# Shaping an antibody interface against ribosomal protein uL29

The starting design was an antibody Fv modelled against large ribosomal subunit protein uL29, where it sat on a helical surface and the adjoining loop.

Target sequence: MMKANELREKSAQQLNEQLLGLLRDQFNLRMQKATGQLGQSHLLSQVKRDIARVKTVLNQQAGK

Starting design: VH: QVQLVQSGAEVKKPGASVKVSCKASGYTFTDHGINWVRQATGQGLEWMGWMQILLGLTGYAQKFQGRVTMTRNTSISTAYMELSSLRSEDTAVYYCARDLISDDDDSISGMDVWGQGTTVTVSS VL: QSVLTQPPSVSAAPGQKVTISCSGSSSKIERARMYWYQQLPGTAPKLLIYSNNKRLSGIPDRFSGSKSGTSATLGITGLQTGDEADYYCGTLLNNNKAYWVFGGGTKLTVL

Computed backbone of the complex, before any changes:
């Protein structure tokens, strides 16, 4: 699970790159779950939370 | 209300290409994937591929690999499917369909909203 | 060889019950989820059942689904003439890439 403090130290470019990676992970995990191949079901909810945190920090930086 | 509205019917000659559009409304376009499914007259459903809209990631059915291209324009909430090197066997109704994301477990759960279909006729 | 096999047609009288089968040829289908679509004449398909047995919102409870192993069944009770349609099973499989596959369809006639 990513921590907001660590994310706030990143540039907007780094955060956007990280967001793209998380969205790709989410897509892959959704496919694994739908096909019955996801053994660790908590991974999908974890990636969803991480996406939300990165988006929140990006919005906070845009407000500066 | 959630809606997918497709472009109108097309008549093409063999060897040509066709590009069908699918305009989404009533939901956040980038939150769902779009599938393309075709159906020849009196035949069953045939999945052609999908696109994860936000990232523009695609997956094509093996049968169409090399002939199909799926794109989107997020600013106008529109997905596109282009099929090249058309043959008479490509005569069909072409549907776009939105991925359902299950509230229960966040998984891809079928195709819940379908466009009205676009008839493509390939004839000499 | 079809990955999902359905009978070409079934029929029953109004008010009766009918079941439509869908048999998978691949062991990958054991862990996959089954979906059912209704296609009324001249219309786009409509999702009825997702994830084996869950009804989409607005679908009457006389439509039901079940899955055991590689086989799935759509049940329709209290048949109405408006239920005459083609019914397709579908599933999402993975062989290096994820892909949807549909059964050949079953034409339901209400006599």
């Amino acid at each position: 699970m990513m921590k907001a403090n660590e994310l706030r130290e990143k540039s907007a470019q780094q955060l956007n790159e990280q967001l793209l990676g998380l969205l790709r992970d989410q897509f892959n995990l959704r496919m694994q779950k739908a096909t019955g191949q996801l053994g660790q079901s908590h991974l999908l909810s974890q990636v969803k939370r991480d996406i939300a945190r990165v988006k929140t920090v990006l919005n906070q930086q845009a407000g500066k | 209300q959630v809606q997918l509205v497709q472009s109108g019917a097309e008549v093409k000659k063999p060897g040509a290409s066709v590009k069908v559009s699918c305009k989404a409304s009533g939901y956040t376009f980038t939150d769902h994937g779009i599938n393309w499914v075709r159906q020849a007259t009196g035949q069953g459903l045939e999945w052609m591929g999908w696109m994860q809209i936000l990232l523009g990631l695609t997956g094509y059915a093996q049968k169409f690999q090399g002939r199909v291209t799926m794109t989107r324009n997020t600013s106008i909430s529109t997905a596109y499917m282009e099929l090249s090197s058309l043959r008479s066997e490509d005569t069909a109704v072409y549907y776009c369909a939105r991925d359902l994301i299950s509230d229960d477990d966040d998984s891809i759960s079928g195709m819940d909203v379908w466009g009205q279909g676009t008839t493509v006729t390939v004839s000499s | 060889q079809s990955v999902l096999t359905q009978p070409p047609s079934v029929s029953a009288a109004p008010g009766q019950k009918v079941t439509i089968s869908c048999s998978g040829s691949s062991s990958k289908i054991e862990r996959a989820r089954m979906y059912w679509y209704q296609q009324l004449p001249g219309t786009a398909p409509k999702l009825l059942i997702y994830s084996n047995n869950k009804r989409l919102s607005g679908i009457p409870d006389r439509f039901s689904g079940s899955k055991s192993g590689t086989s799935a069944t759509l049940g329709i009770t209290g048949l109405q003439t408006g239920d005459e349609a083609d019914y397709y099973c579908g599933t999402l499989l993975n062989n290096n890439k994820a892909y949807w596959v549909f059964g050949g369809g079953t034409k339901l006639t209400v006599l």

Residues are numbered sequentially along each chain, without an antibody numbering scheme. The heavy-chain CDR-H2 loop covered target Leu23, Arg24, Phe27 and Met31, while CDR-H3 gathered around target Arg30 and Lys33. The light chain reached from target Met31 to Thr35, Gly36 and Gln37.

All structures were computed, and every statement about binding is a prediction from a modelled interface rather than a measurement. Each variant was compared with the template, meaning the best design up to that point.

## The CDR3 loops at target Arg30 and Met31

The first variant changed heavy-chain aspartate 106 to tyrosine. The aspartate had formed a salt bridge and a backbone hydrogen bond with target Arg30 and rested against Leu44. Predicted binding was weaker, and the substitution was dropped. The tyrosine could not be placed reliably, but losing a negative charge beside arginine was a plausible cost.

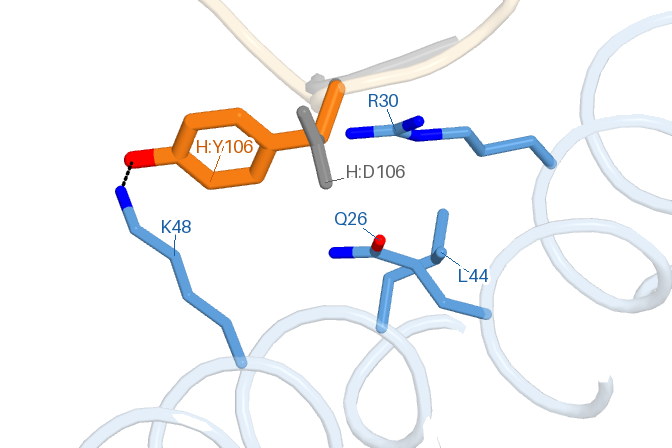
Heavy-chain aspartate 106 to tyrosine, with the old side chain gray, the new one orange, and target Gln26, Arg30, Leu44 and Lys48 blue. The close-ups each come from a single predicted structure, whose polar contacts are dashed; the text goes by what most predictions agree on, which may be fewer bonds.

Light-chain alanine 98, which only grazed target Met31, was changed to lysine. This variant was a poorer predicted binder. Its geometry was uncertain, although a long, charged side chain may have been ill suited to a nonpolar neighbour.

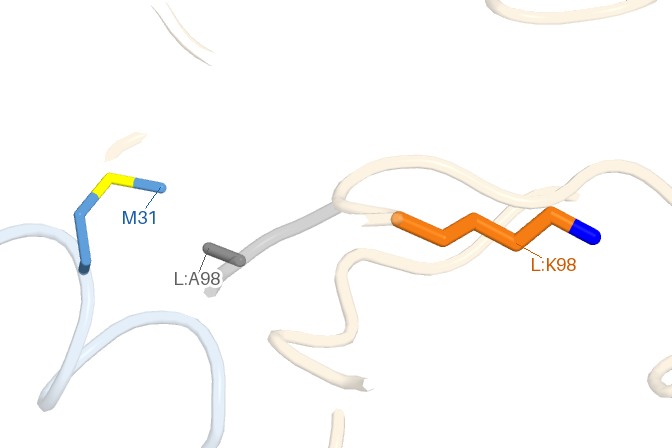
Light-chain alanine 98 to lysine, overlaid on the earlier design's pose beside target Met31.

Changing heavy-chain isoleucine 101 to tryptophan enlarged a residue that lay against target Arg30. Predicted binding was about the same, so the template stood. Tryptophan kept that contact, and heavy-chain Asp106 gained a salt bridge to target Lys48, but the extra bulk itself found no new partner.

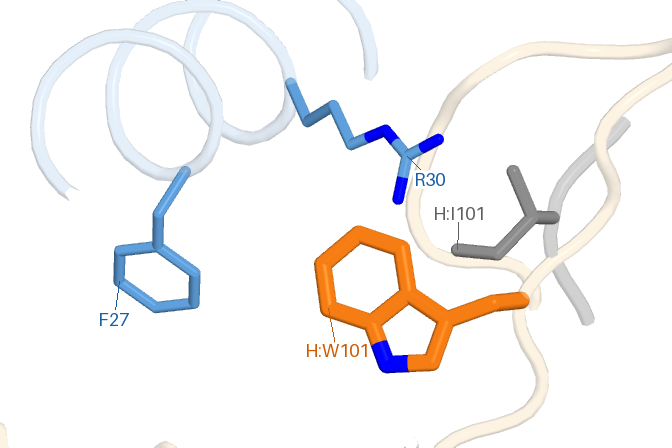
Heavy-chain isoleucine 101 to tryptophan, with target Phe27 and Arg30.

Heavy-chain isoleucine 108, in contact with target Arg30 and Met31, was changed to tyrosine. The modelled interface improved, and this variant became the template. Tyr108 retained those neighbours and also reached target Phe27. These residues share one face of a helix, which the aromatic ring probably covered more fully than isoleucine could.

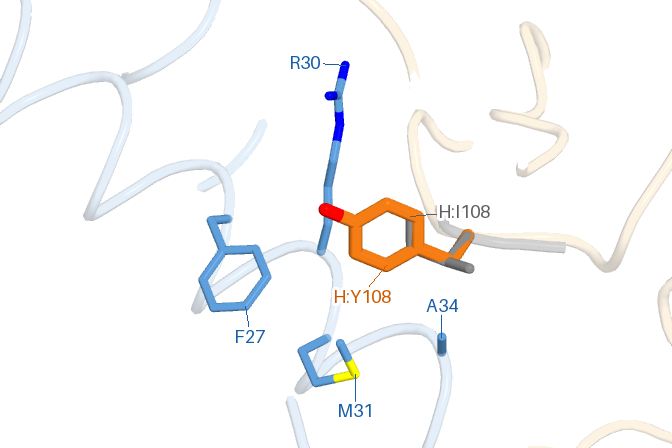
Heavy-chain isoleucine 108 to tyrosine, with target Phe27, Arg30, Met31 and Ala34.

## CDR-H2 along the helix

On the Tyr108 template, heavy-chain leucine 55 was changed to isoleucine. The leucine had touched target Leu23 and Arg24. The modelled interface was comparable, and leucine was retained. Isoleucine traded target Arg24 for Leu20, apparently an even exchange, while light-chain contacts with target Met31 and Gly36 lapsed.

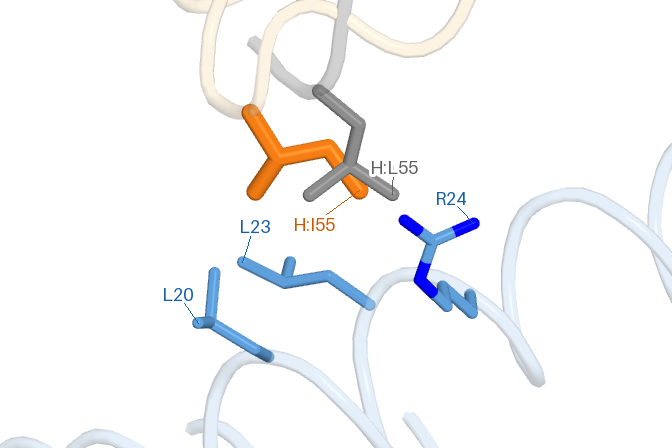
Heavy-chain leucine 55 to isoleucine, with target Leu20, Leu23 and Arg24.

The next variant combined heavy-chain glutamine 52 to leucine with light-chain arginine 33 to leucine. The glutamine had leaned on target Phe27, and the arginine had brushed target Lys33 and Ala34. Predicted binding was far weaker, and neither substitution was kept. No dependable structure emerged to explain the loss or assign it to either change.

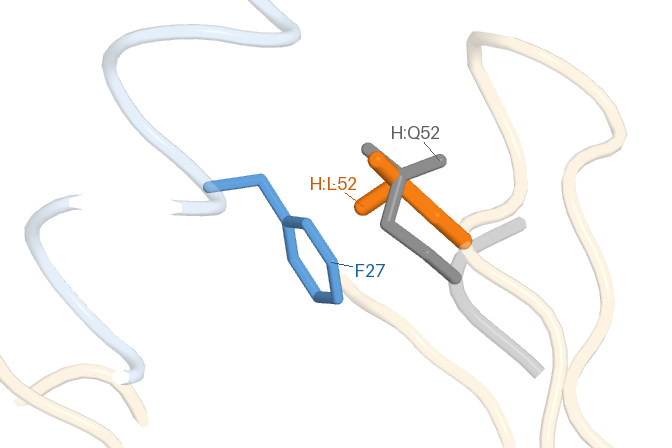
Heavy-chain glutamine 52 to leucine, beside target Phe27.

## The CDR-H3 core and the light-chain rim

Heavy-chain tyrosine 108 to proline was paired with light-chain asparagine 94 to alanine. The tyrosine had covered target Phe27, Arg30 and Met31; the asparagine had touched target Thr35 and hydrogen-bonded to Gln37. The modelled interface deteriorated sharply. Pro108 no longer reached Phe27, Ala94 kept only Thr35, and other CDR-H3 contacts with target Arg30 and Lys33 fell away. This variant alone could not separate the two effects.

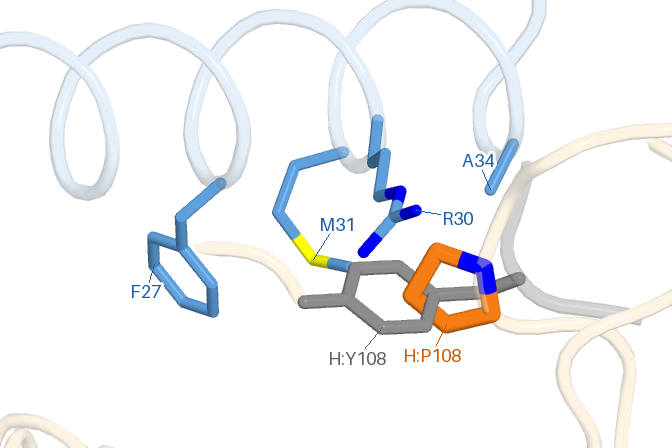
Heavy-chain tyrosine 108 to proline, with target Phe27, Arg30, Met31 and Ala34.

Light-chain asparagine 94 to alanine was then made by itself, removing the amide that bonded to target Gln37. Predicted binding hardly moved, and the template kept its asparagine. Alanine still touched target Thr35 but lost Gln37. That hydrogen bond seemed dispensable, as often happens where water can substitute for a polar partner.

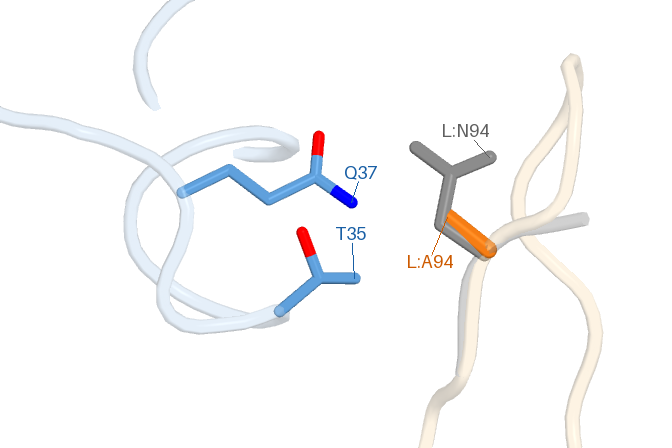
Light-chain asparagine 94 to alanine, with target Thr35 and Gln37.

Heavy-chain isoleucine 101, the neighbour of target Arg30, was next changed to aspartate. The result was a much poorer predicted binder. Asp101 made no lasting contact, and contacts elsewhere with target Lys33 and Met31 disappeared. Since tryptophan had been tolerated, this position probably needed nonpolar bulk; a nearby arginine did not guarantee a salt bridge.

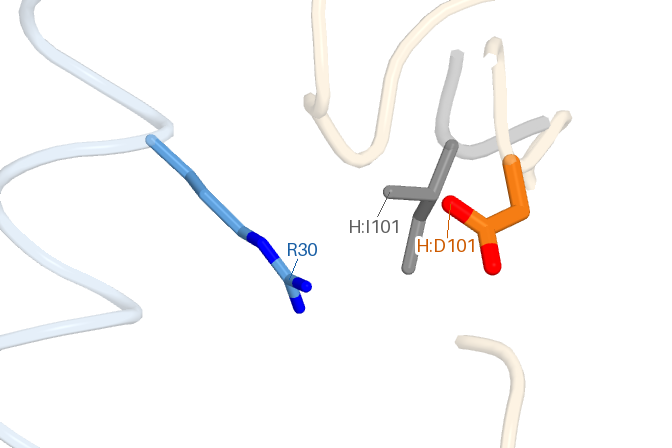
Heavy-chain isoleucine 101 to aspartate, beside target Arg30.

Made alone, heavy-chain tyrosine 108 to proline removed the aromatic ring from target Phe27, Arg30 and Met31. Predicted binding was far weaker. Proline held no stable contact, and heavy-chain Ile101, Asp105 and Ser107 lost packing too, suggesting that its restricted backbone distorted the loop. This substitution was sufficient to account for the earlier paired result.

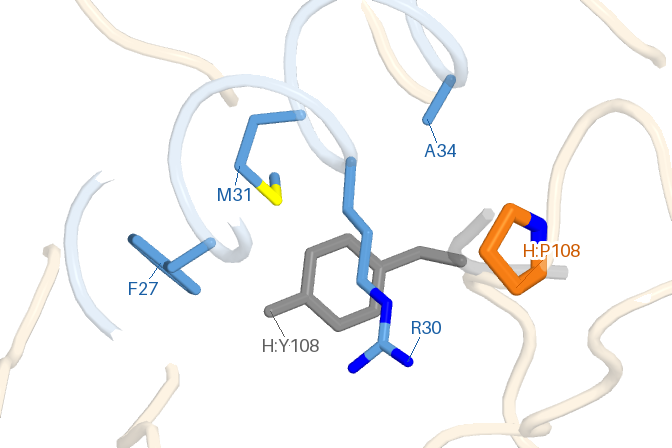
Heavy-chain tyrosine 108 to proline, shown against target Phe27, Arg30, Met31 and Ala34.

Heavy-chain tyrosine 108 to tryptophan put a larger ring on the same patch. The modelled interface deteriorated, so tyrosine stayed. Tryptophan kept the old contacts and added target Ala34, but light-chain Arg31 lost its hydrogen bond to the target Gly36 backbone. The larger ring may have disturbed the neighbouring fit even while touching more of the target.

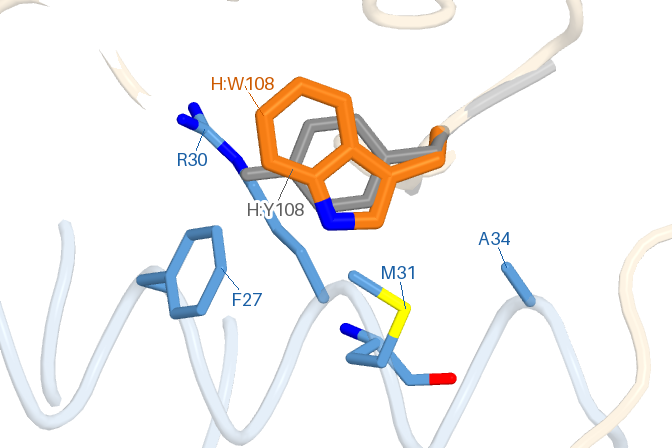
Heavy-chain tyrosine 108 to tryptophan, with target Phe27, Arg30, Met31 and Ala34.

Heavy-chain aspartate 106 to lysine reversed the charge that had paired with target Arg30. This was a poorer predicted binder. Lysine only skimmed target Arg30 and Leu44, and new hydrogen bonds from heavy-chain Ser107 to the target backbone did not compensate. Together with the tyrosine result at this position, that suggested a preference for an acid near this basic surface.

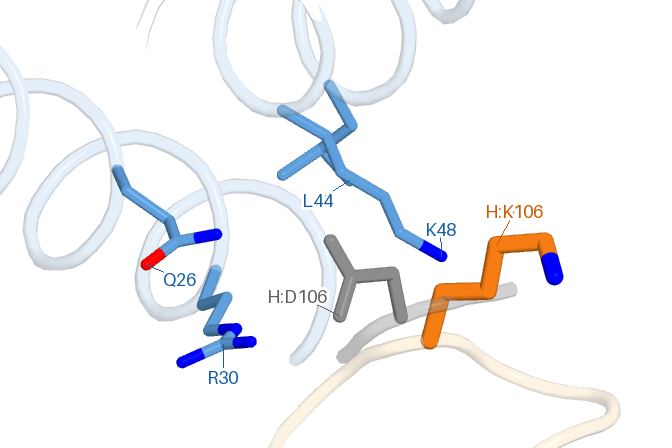
Heavy-chain aspartate 106 to lysine, with target Gln26, Arg30, Leu44 and Lys48.

## The flanks of the CDR-H3 core

Heavy-chain serine 102 to glycine was combined with heavy-chain serine 107 to tyrosine. Ser102 had no regular partner, whereas Ser107 lay against target Lys33. Predicted binding was stronger, and both substitutions entered the template. Tyr107 packed against target Arg30 and hydrogen-bonded to it, while Gly102 stayed out of contact. Heavy-chain Asp105 and Asp106 formed salt bridges with target Lys48 and Lys33 respectively, and Tyr108 reached target Ala34, although Ile101 and Asp105 gave up earlier contacts. The new ring may have supplied packing and the glycine flexibility, but neither was tested alone.

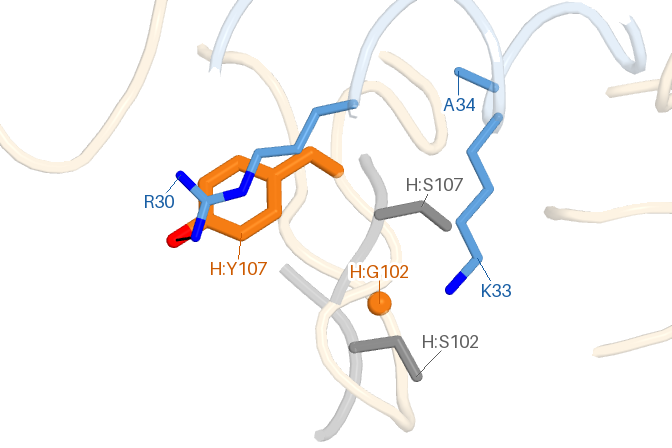
Heavy-chain serine 107 to tyrosine and serine 102 to glycine, with target Arg30, Lys33 and Ala34.

Heavy-chain serine 109 to threonine was tried with light-chain asparagine 94 to alanine. Only the asparagine had consistently touched the target, at Thr35 and Gln37. The modelled interface deteriorated, and the pair was discarded. Ala94 again lost Gln37, and Thr109 found no partner. Alanine's earlier neutrality cast suspicion on the branched threonine, though the template had since changed.

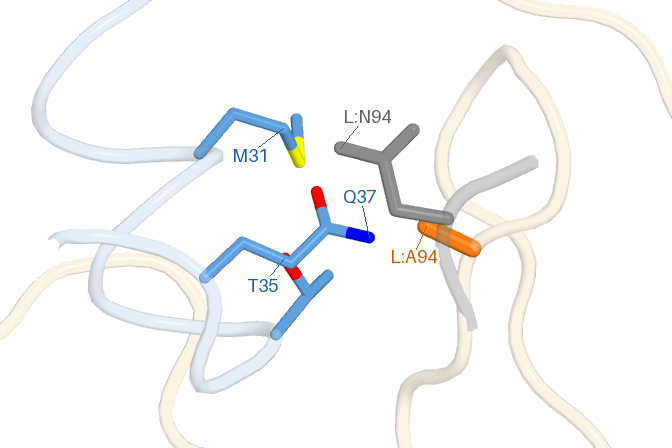
Light-chain asparagine 94 to alanine, with target Met31, Thr35 and Gln37.

## Target Phe27 and the edges of the site

Another variant joined heavy-chain tryptophan 50 to phenylalanine with heavy-chain tyrosine 107 to glutamate. Trp50 had spanned target Phe27 and Met31, and Tyr107 had held target Arg30. Predicted binding became much weaker. Phe50 reached only Phe27, Glu107 made no persistent contact, and heavy-chain Tyr108 slipped off Phe27 as several loop contacts reverted to their earlier pattern. Reduced aromatic coverage was a likely cause, but each substitution's share was unknown.

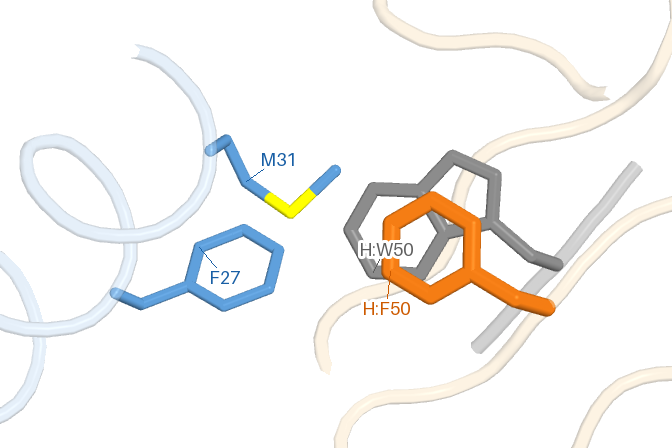
Heavy-chain tryptophan 50 to phenylalanine, with target Phe27 and Met31.

In CDR-H1, heavy-chain glycine 33, which had no settled contact with the target, was changed to methionine. The variant was a better predicted binder and became the template. Met33 lay against target Phe27, where its flexible, nonpolar side chain probably filled space that glycine had left empty.

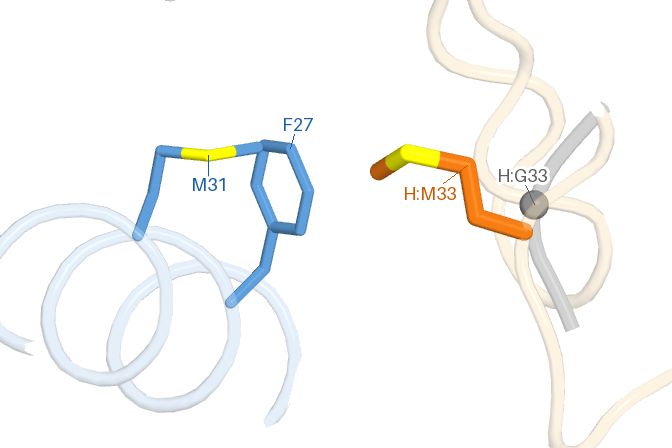
Heavy-chain glycine 33 to methionine, with target Phe27 and Met31.

Light-chain asparagine 94 to serine shortened the side chain that met target Thr35 and Gln37. Predicted binding was essentially unchanged, and the template was kept. Like alanine, serine touched only Thr35, again suggesting that the bond to Gln37 contributed little.

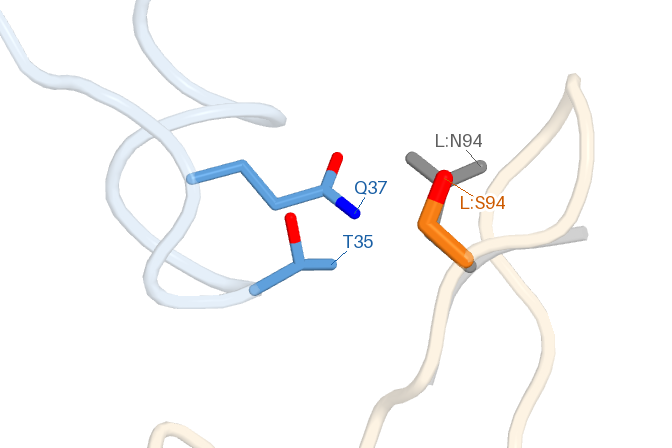
Light-chain asparagine 94 to serine, with target Thr35 and Gln37.

Heavy-chain leucine 55 to phenylalanine was combined with heavy-chain tyrosine 107 to phenylalanine. Leu55 had contacted target Leu23 and Arg24, and Tyr107 had hydrogen-bonded to target Arg30. The modelled interface deteriorated, and neither change was carried forward. Phe55 added target Leu20, while Phe107 stayed against Arg30 without the hydrogen bond. Heavy-chain Trp50 also ceded target Met31 to heavy-chain Met33. Either the missing hydroxyl or the added bulk could have been responsible.

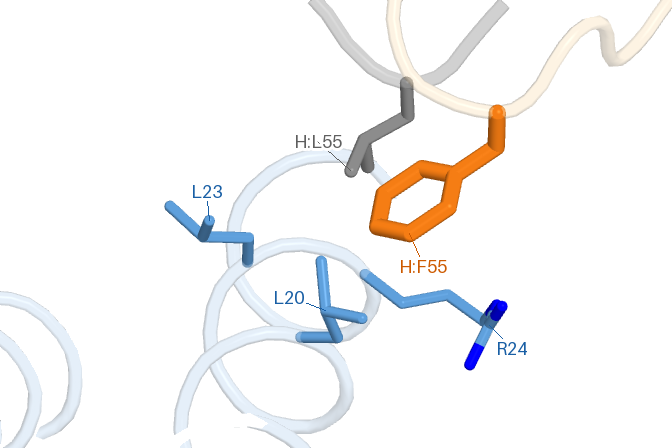
Heavy-chain leucine 55 to phenylalanine, with target Leu20, Leu23 and Arg24.

## The whole interface

The best design overall was: VH: QVQLVQSGAEVKKPGASVKVSCKASGYTFTDHMINWVRQATGQGLEWMGWMQILLGLTGYAQKFQGRVTMTRNTSISTAYMELSSLRSEDTAVYYCARDLIGDDDDYYSGMDVWGQGTTVTVSS VL: QSVLTQPPSVSAAPGQKVTISCSGSSSKIERARMYWYQQLPGTAPKLLIYSNNKRLSGIPDRFSGSKSGTSATLGITGLQTGDEADYYCGTLLNNNKAYWVFGGGTKLTVL

It carried four heavy-chain substitutions: glycine 33 to methionine, serine 102 to glycine, serine 107 to tyrosine and isoleucine 108 to tyrosine. Its predicted binding was far stronger than that of the starting design, and its interface was modelled with moderate confidence.

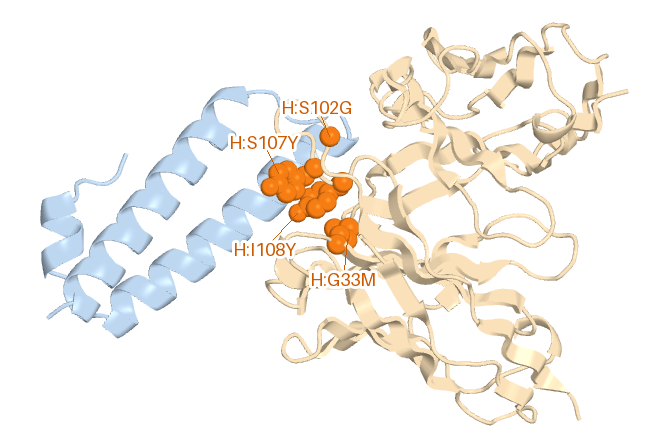
The whole final complex, with the target pale blue, the binder pale orange, and side chains that differ from the start as orange spheres.

The predictions favored aromatic and nonpolar coverage of target Phe27, Arg30 and Met31. Heavy-chain position 108 did best with tyrosine, supported by Met33 and Trp50 around target Phe27. Heavy-chain Tyr107, introduced together with Gly102, offered target Arg30 both a ring and a hydrogen bond. On earlier templates, heavy-chain position 101 preferred nonpolar bulk and position 106 an acid, although neither held a steady contact in the final model. Heavy-chain position 55 tolerated isoleucine, and light-chain position 94 tolerated smaller residues when changed alone.

The predictions disfavored proline or tryptophan at heavy-chain 108, aspartate at heavy-chain 101, tyrosine or lysine at heavy-chain 106, and lysine at light-chain 98. Overall, they favored side chains sized to fit the central helical face over new charges placed beside it.